A protein surface that mixes greasy side chains with positive charges poses a double problem: a binder has to cover the nonpolar atoms while leaving each charge either water or a partner. The target here, an NAD dependent epimerase/dehydratase family protein from Actinobacteria bacterium ADurb.Bin346, presented such a surface to a 63-residue minibinder. All structures and binding outcomes below were computed, and none came from experiment.

Target sequence: MIYGTPDDRNFSKMISFINKRGFFVVFGKGDNLIQPVHVEDVAGAIAAVIEKPATFGKTYEIPGRAPLKYKEMLEIVKSKLGRQFRIYYLPIGISRIAVKLYSRLVPSSSLKPDMIDRMEIDKAYSYENASEDFGYEPMPFETGIEKFIKHLEKN

Starting binder: MSKKEKKIEKLFKKYAKEIEGMDPDDIMDYVEKKMDEIADDESEEALEAQSLLITIALAVENQ

The predicted pose of the binder on its target:
Amino acid sequence: MIYGTPDDRNFSKMISFINKRGFFVVFGKGDNLIQPVHVEDVAGAIAAVIEKPATFGKTYEIPGRAPLKYKEMLEIVKSKLGRQFRIYYLPIGISRIAVKLYSRLVPSSSLKPDMIDRMEIDKAYSYENASEDFGYEPMPFETGIEKFIKHLEKN
Amino acid sequence: MSKKEKKIEKLFKKYAKEIEGMDPDDIMDYVEKKMDEIADDESEEALEAQSLLITIALAVENQ
């Protein structure tokens, strides 16, 4: 997951919701792994491989520095926003029932129960080949998300 | 429909009646207030209420 662009639809929506409503919601326990990569690190990797013929014709994983539990990622975001807000961890089973009932009772709703089910896929990657071949060294998520939040605050 | 689903449906209808006639921003304020009242309650009933309230909020935000 790449973040840090002006039109980011992942962290921008999350931060906007938190700023407006003062809370956030996670379906499940937030134990699934993600490995967000800052757009500047992606751009740096592209620039580095263009200049190094030894990388030509190879495929690289260019993830963020480390896989994080989703709940750990949220605690980092909370720390960098400098705001107190509550994170509600809701049971998937109950939440699925609630969405199912809502969609049946309000047929015009676009909500569907399977929207709840997508949260638990682990995503973790190694960048050892990129590090060895072109010195890929992505920033820690704490550094990258802080840069992004500061960017949002200026706009 | 299961016994649990009937219980949740009854609670949903209660919330639906309480928010009847509210515009979206008033509904969101209602949800925020109700969520805060039960935020520290870990009972099954509180989790059911939270899930319904959040479902209402998601529906409002996606209109």

In the starting model, binder helix 3 lay across the target's strands and an adjoining helix. Helix 1 flanked that same target helix, while helix 2 and the following loop reached target Arg21 and Arg86. Each mutant was made from the best design so far and compared with it.

## Mutant 1: F12Y, D36E

Binder Phe12 in helix 1 rested against target Tyr102 and Leu105, and Asp36 in helix 2 grazed target Tyr88. In predicted binding, the F12Y and D36E variant was improved, and both edits were carried forward.

The new residues kept the same partners. Elsewhere, binder Glu9 reached target Leu105, and Glu32 lost its salt bridge to target Arg21. Tyrosine's hydroxyl may have suited a partly exposed ring, but the contacts did not explain the gain or single out either edit.

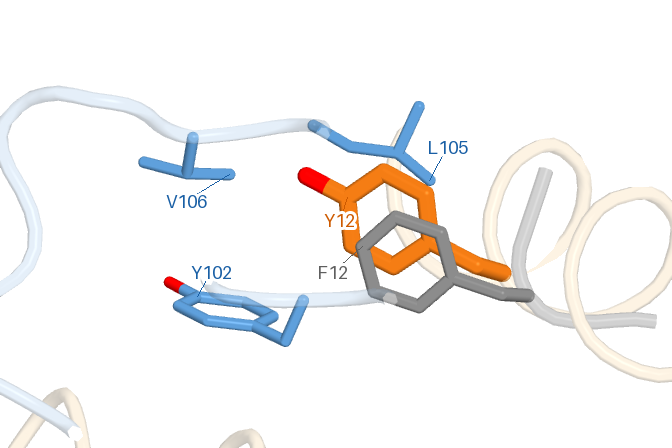
F12Y, with the old side chain in gray, the new one in orange, and target Tyr102, Leu105 and Val106 in blue. Dashes in these pictures mark polar contacts in a single prediction; a bond that most other predictions lack is treated as absent in the text.

## Mutant 2: E5L, I56L

Binder Glu5 in helix 1 lay against target Leu101, and Ile56 in helix 3 brushed target Tyr102. With leucine at both positions, the mutant was predicted to be a far weaker binder and was discarded.

It could not be placed reliably on the target, so no new contacts could be read. Leucine beside nonpolar neighbours looked reasonable, and the cause remained unclear.

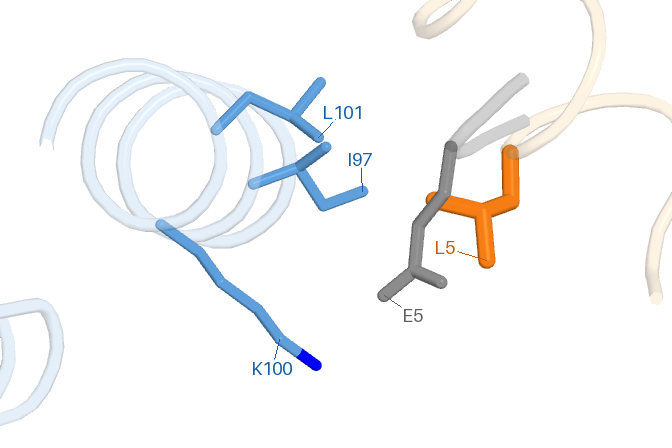
E5L beside target Ile97, Lys100 and Leu101.

## Mutant 3: E36Q, E48S

These edits removed two binder charges: Glu36, which skimmed target Tyr88, and Glu48 in helix 3, which leaned on target Ile94. Put simply, the binder was expected to stick about as tightly as before, and neither edit was kept.

Gln36 still skimmed Tyr88, Ser48 hardly reached Ile94, and the backbone of binder Ala39 gained a hydrogen bond to target Arg86. Neither charge seemed essential at this stage.

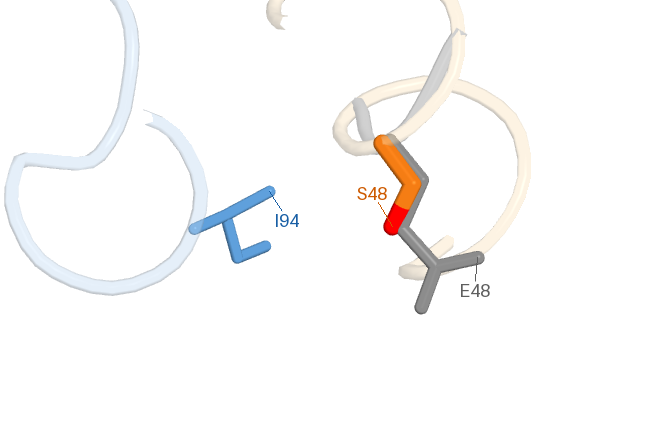
E48S beside target Ile94.

## Mutant 4: A39V, E48D

Binder Ala39, in the loop after helix 2, sat against target Arg86, while Glu48 met target Ile94. As a result of A39V and E48D, much of the predicted affinity was lost, and both were dropped.

No dependable complex emerged. Branched valine may have crowded the loop, or aspartate, a poorer helix former than glutamate, may have unsettled helix 3.

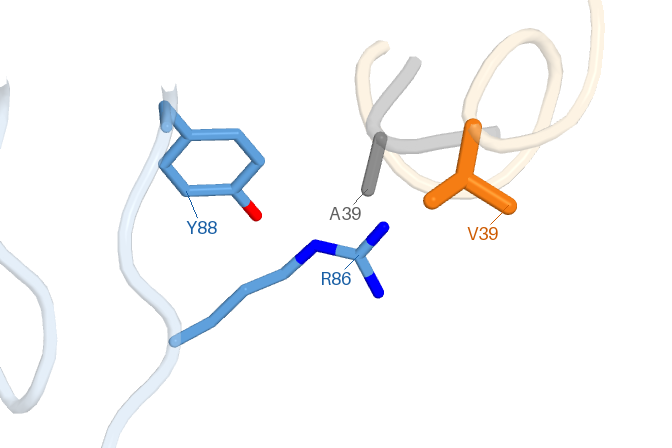
A39V near target Arg86 and Tyr88.

## Mutant 5: E5G, L58I

Binder Glu5 touched target Leu101, and Leu58 in helix 3 nestled against target Phe27 and Leu111. Modelled binding of the E5G and L58I variant was severely impaired, so it was set aside.

Its position on the target was uncertain. Glycine tends to loosen helices, and isoleucine branches closer to the backbone than leucine, so either edit could have spoiled the fit.

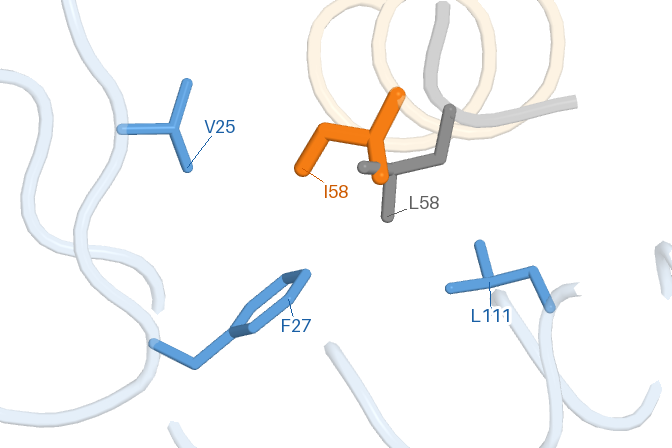
L58I among target Val25, Phe27 and Leu111.

## Mutant 6: L58K

This single edit put a charge where binder Leu58 met target Phe27 and Leu111. Compared with the best design so far, L58K was computed to be a much weaker binder, and leucine stayed.

Lys58 still reached both partners, although binder Ser51 lost its packing against target Ser95. The likely cost was drawing a charged amine out of water into nonpolar surroundings, a penalty that retained contacts could easily hide.

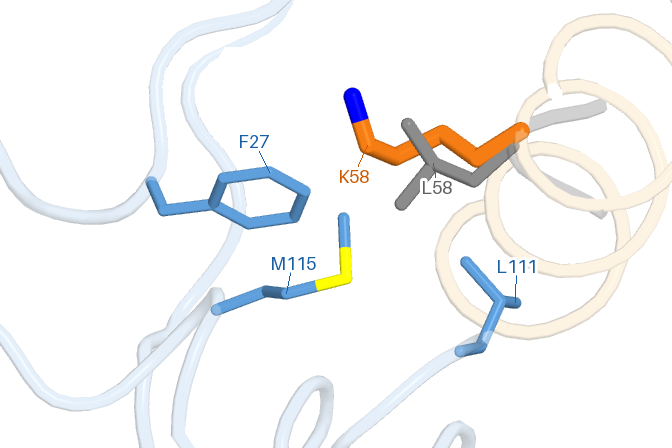
L58K with target Phe27, Leu111 and Met115.

## Mutant 7: A59I

Binder Ala59 in helix 3 tucked its methyl group against target Tyr102 and Leu111. In short, A59I was predicted to make the binder stick far less tightly, and it was rejected.

No convincing bound arrangement was found. Since both side chains were nonpolar, size and shape offered the likeliest explanation: isoleucine probably needed more room than this close approach allowed.

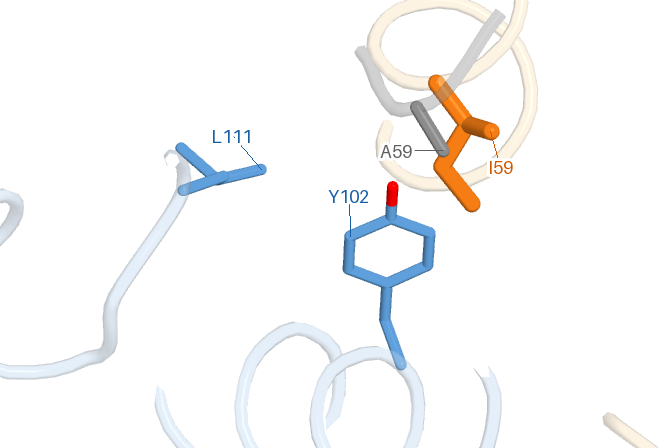
A59I beside target Tyr102 and Leu111.

## Mutant 8: K4M

Binder Lys4, early in helix 1, made only glancing contact with target Ile94 and Ile97. With K4M, predicted affinity was gained, and this became the best design so far.

Met4 settled onto Ile94. Binder Tyr12 also gained target Val106, and Ile56 closed onto target Tyr102. A flexible, uncharged side chain probably suited the isoleucine patch better and may have helped seat the helices.

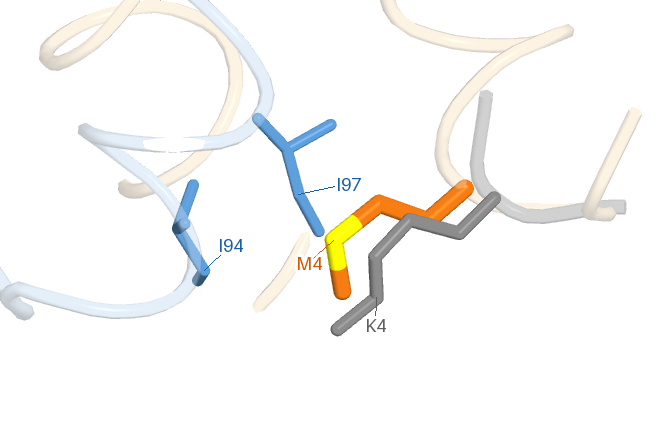
K4M near target Ile94 and Ile97.

## Mutant 9: E9I, E32R, K33E, Q50K

In binder helix 1, Glu9 brushed target Leu101 and Leu105. In helix 2, Glu32 touched target Phe23 and was again salt-bridged to Arg21, while Lys33 had no regular partner. Gln50 in helix 3 lay on target Leu90. Binding was predicted to improve, and all four edits were adopted.

Ile9 pressed on Leu101, Arg32 kept Phe23 but gave up Arg21, Glu33 stayed free, and Lys50 kept Leu90. Binder Glu36 also came against target Arg86. Better nonpolar contact at position 9 may have outweighed the lost salt bridge, though no edit was tested alone.

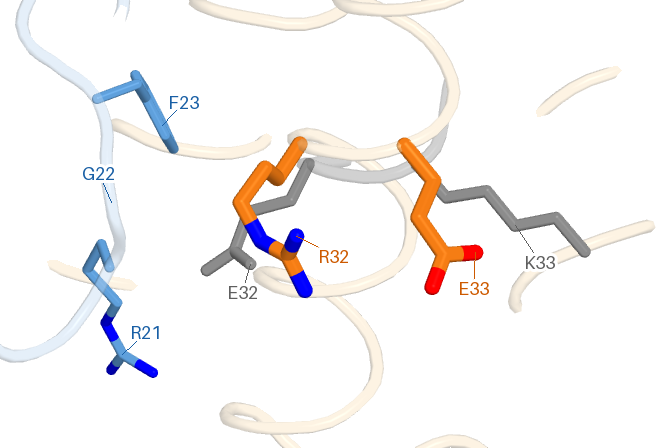
E32R and K33E with target Arg21, Gly22 and Phe23.

## Mutant 10: D25Y, E48R, L58M, E61F

Binder Asp25 in helix 2 and Glu61 in helix 3 both formed salt bridges with target Arg21, and Glu61 also touched target Phe17. Glu48 grazed target Ile94, and Leu58 met target Phe27 and Leu111. The mutant was a far weaker binder in the prediction and was abandoned.

The binder shifted position, none of the new residues held a steady contact, and Glu36 no longer lay against target Arg86. Removing both acidic partners of Arg21 plausibly contributed.

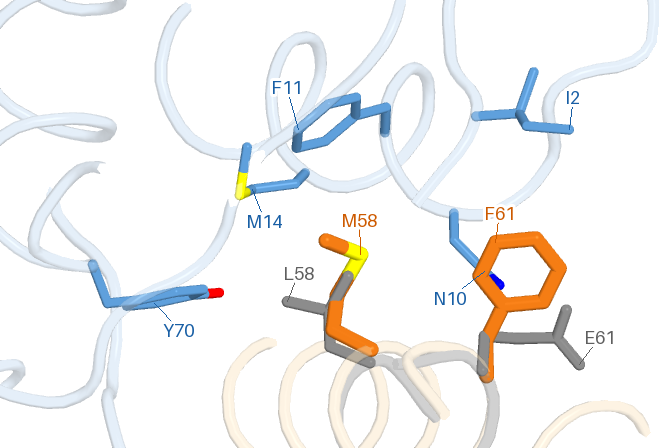
L58M and E61F, with the old binder laid onto the new pose, and target Ile2, Asn10, Phe11, Met14 and Tyr70.

## Mutant 11: I9L, Y12F, E33K, E61L

Binder Ile9 touched target Leu101, and Tyr12 covered target Tyr102, Leu105 and Val106. Glu33 was free, and Glu61 engaged target Phe17 and Arg21. Simply put, the four edits left the modelled grip about the same, and none was retained.

Leu9 moved to Leu105, Phe12 kept the ring's partners, Lys33 stayed free, and Leu61 only brushed Phe17. Binder Ile8 gained target Ala98, while Glu5 left Leu101. Unless the changes offset one another, both the Tyr12 hydroxyl and the Glu61 salt bridge were dispensable.

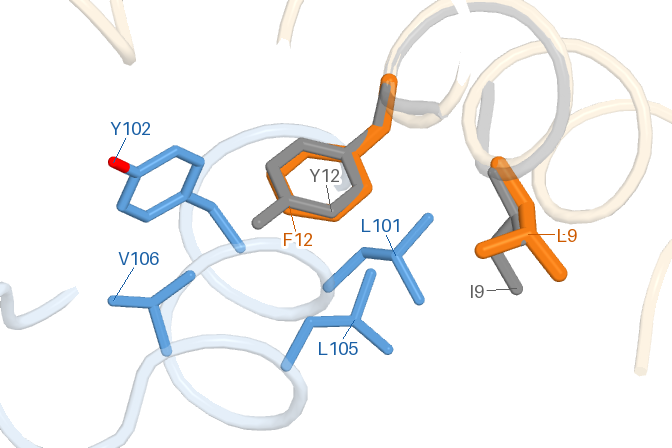
Y12F and I9L with target Leu101, Tyr102, Leu105 and Val106.

## Mutant 12: Y12I, S51A, T55A, E61K

In binder helix 3, Ser51 touched target Ile94 and hydrogen-bonded to Ser95, while Thr55 met target Val99 and Tyr102. Tyr12 and Glu61 had the partners just described. These edits cost a large share of the computed affinity and were discarded.

The model gave no trustworthy placement. Losing a ring, losing a hydrogen bond, shrinking position 55 and putting lysine near target Arg21 were all possible causes.

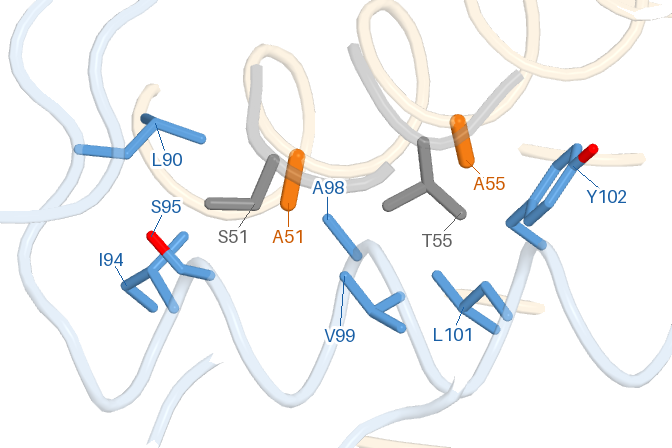
S51A and T55A facing target Ile94, Ser95, Ala98, Val99 and Tyr102.

## Mutant 13: Y12E, E36R, I56T, E61K

Binder Tyr12 and Ile56 both contacted target Tyr102, while Glu36 and Glu61 formed salt bridges with target Arg86 and Arg21, respectively. In terms of predicted binding, this variant was greatly impaired, and it was not kept.

No clear binding mode remained. Two nonpolar contacts had been offered more polar side chains and two arginines had been offered like charges, so several penalties may have added up.

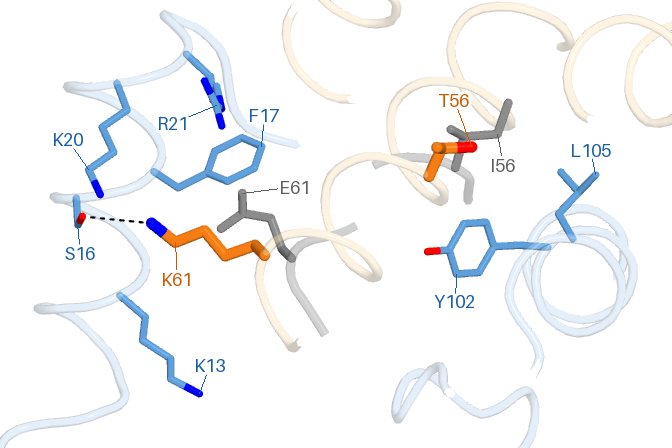
E61K and I56T with target residues including Phe17, Lys20, Arg21 and Tyr102.

## Mutant 14: E5D, R32F

Binder Glu5 rested on target Leu101, and Arg32 on target Phe23. Relative to the best design so far, the E5D and R32F mutant was expected to bind much more weakly, and it was dropped.

Both new residues kept those partners. Binder Ile8 gained target Ile97, but Ile9 left Leu101 and Glu36 lost its packing against target Arg86. Aspartate may have weakened helix 1, or phenylalanine may have altered how helix 2 sat.

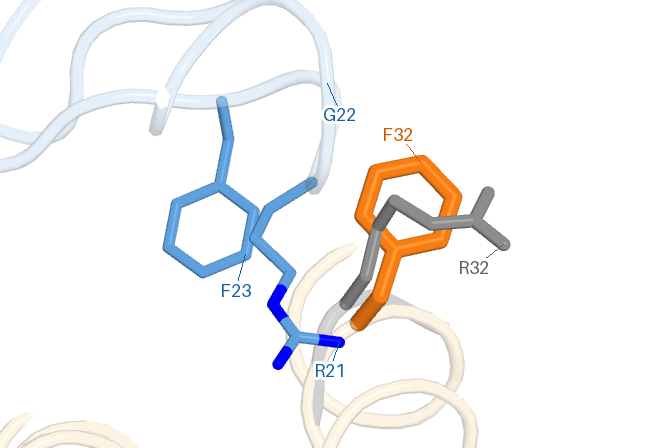
R32F beside target Arg21, Gly22 and Phe23.

## Mutant 15: Y12L, T55N

Binder Tyr12 spanned target Tyr102, Leu105 and Val106, and Thr55 lay against target Val99 and Tyr102. In plain terms, Y12L and T55N made the binder stick far less tightly in the model, and both were rejected.

Leu12 lost Val106. Asn55 added contacts with target Ala98 and Leu111 and hydrogen-bonded to the Ala98 backbone, yet binder Ser51 and Ile56 lost their packing. One hydrogen bond may not have repaid the burial of an amide, though the missing ring could equally have mattered.

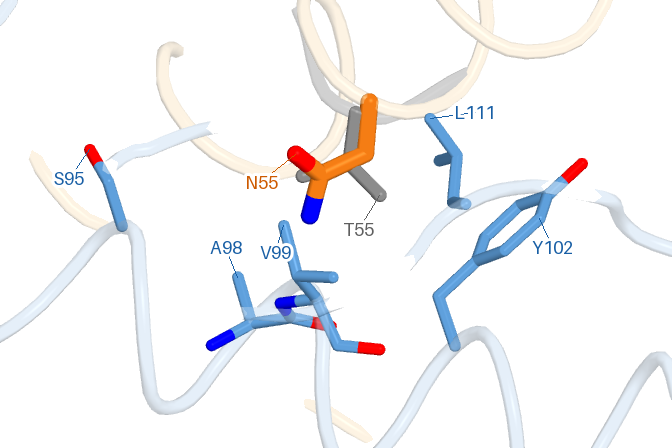
T55N among target Ser95, Ala98, Val99, Tyr102 and Leu111.

## Mutant 16: E5D, L47I, L52K, L58F

Binder Glu5 touched target Leu101. Along helix 3, Leu47 lay on target Pro91, Leu52 skimmed target Ala98 and Tyr102, and Leu58 met target Phe27 and Leu111. Predicted affinity fell sharply as a result of these edits, and none was carried forward.

The complex could not be modelled with confidence. Phenylalanine may have overfilled the space at position 58, but the other edits could not be cleared.

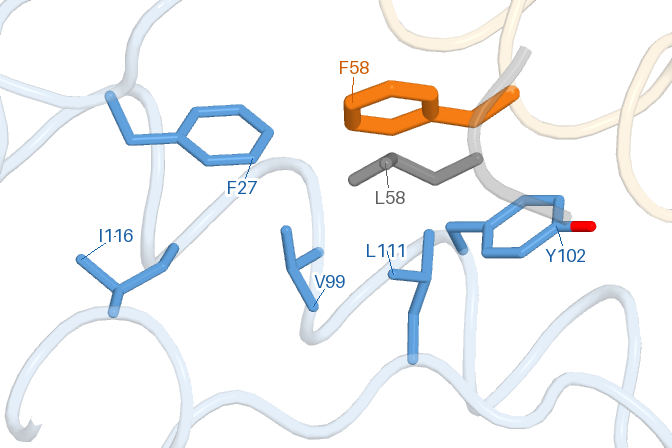
L58F with target Phe27, Val99, Tyr102, Leu111 and Ile116.

## Mutant 17: A39R, E48D, I54V, L58F

Binder Ile54 in helix 3 fitted among target Phe23, Val25, Phe27 and Leu90, with Leu58 alongside on Phe27 and Leu111. Ala39 adjoined target Arg86, and Glu48 grazed target Ile94. Computed binding was heavily impaired, leaving the best design so far in place.

No reliable docking was found. Valine may have left a gap, phenylalanine may have crowded its neighbours, or Arg39 may have repelled Arg86.

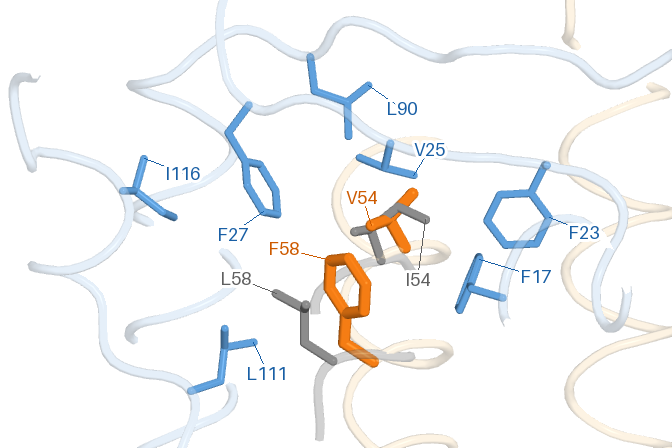
I54V and L58F with target residues including Phe23, Val25, Phe27, Leu90 and Leu111.

## Mutant 18: I9F

Binder Ile9 sat against target Leu101. The I9F mutant was predicted to be about as effective a binder as the best design so far, and isoleucine stayed.

Phe9 reached target Leu105 instead. Binder Ile8 gained target Ala98 and Arg32 gained target Gly22, while Glu5 left Leu101. Position 9 apparently had room for different nonpolar shapes.

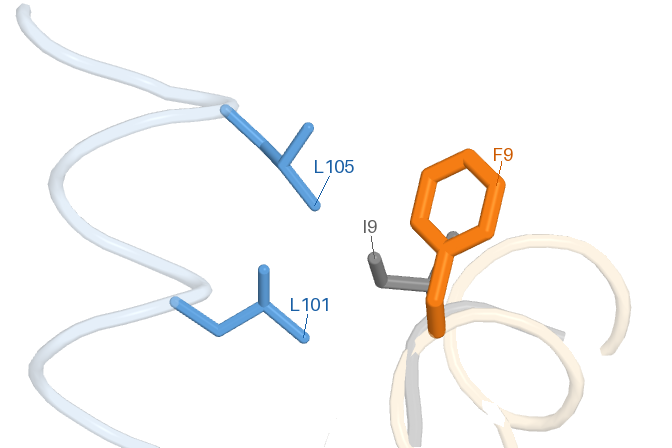
I9F beside target Leu101 and Leu105.

## The resulting design

The overall best was mutant 9, which carried K4M, E9I, F12Y, E32R, K33E, D36E and Q50K and was predicted to bind far better than the starting design.

Final binder: MSKMEKKIIKLYKKYAKEIEGMDPDDIMDYVREKMEEIADDESEEALEAKSLLITIALAVENQ

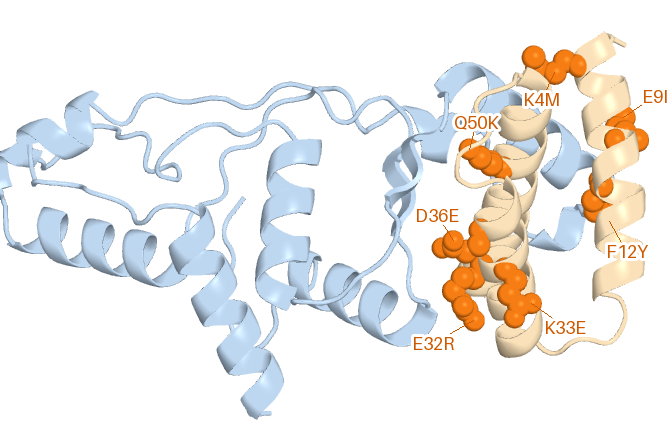
The final complex, with the target in pale blue, the binder in pale orange and the side chains that differ from the start as orange spheres.

The predictions favored a closely fitted helix 3, with binder Ile54 and Leu58 on the nonpolar patch around target Phe27, and small Ser51, Thr55 and Ala59 along the target helix. Single edits argued directly against lysine at 58 and the bulk of isoleucine at 59. Every other change at 58, and every change at 5, 39, 51, 54, 55 or 56, also fared badly, but only alongside other edits, so the case for preserving those residues was weaker.

On helix 1, the predictions favored methionine at 4, accepted isoleucine, leucine or phenylalanine at 9, and appeared to prefer an aromatic ring at 12. Around this core, binder Asp25 and Glu61 paired with target Arg21, and Glu36 and Asp40 with target Arg86. Some individual salt bridges seemed expendable, but mutants that included a positive residue at 36, 39 or 61, or removed both partners of Arg21, had much weaker predicted binding. Overall, the models favored a snug, uncharged centre, nonpolar cover along the target helix, and acidic partners for the two target arginines.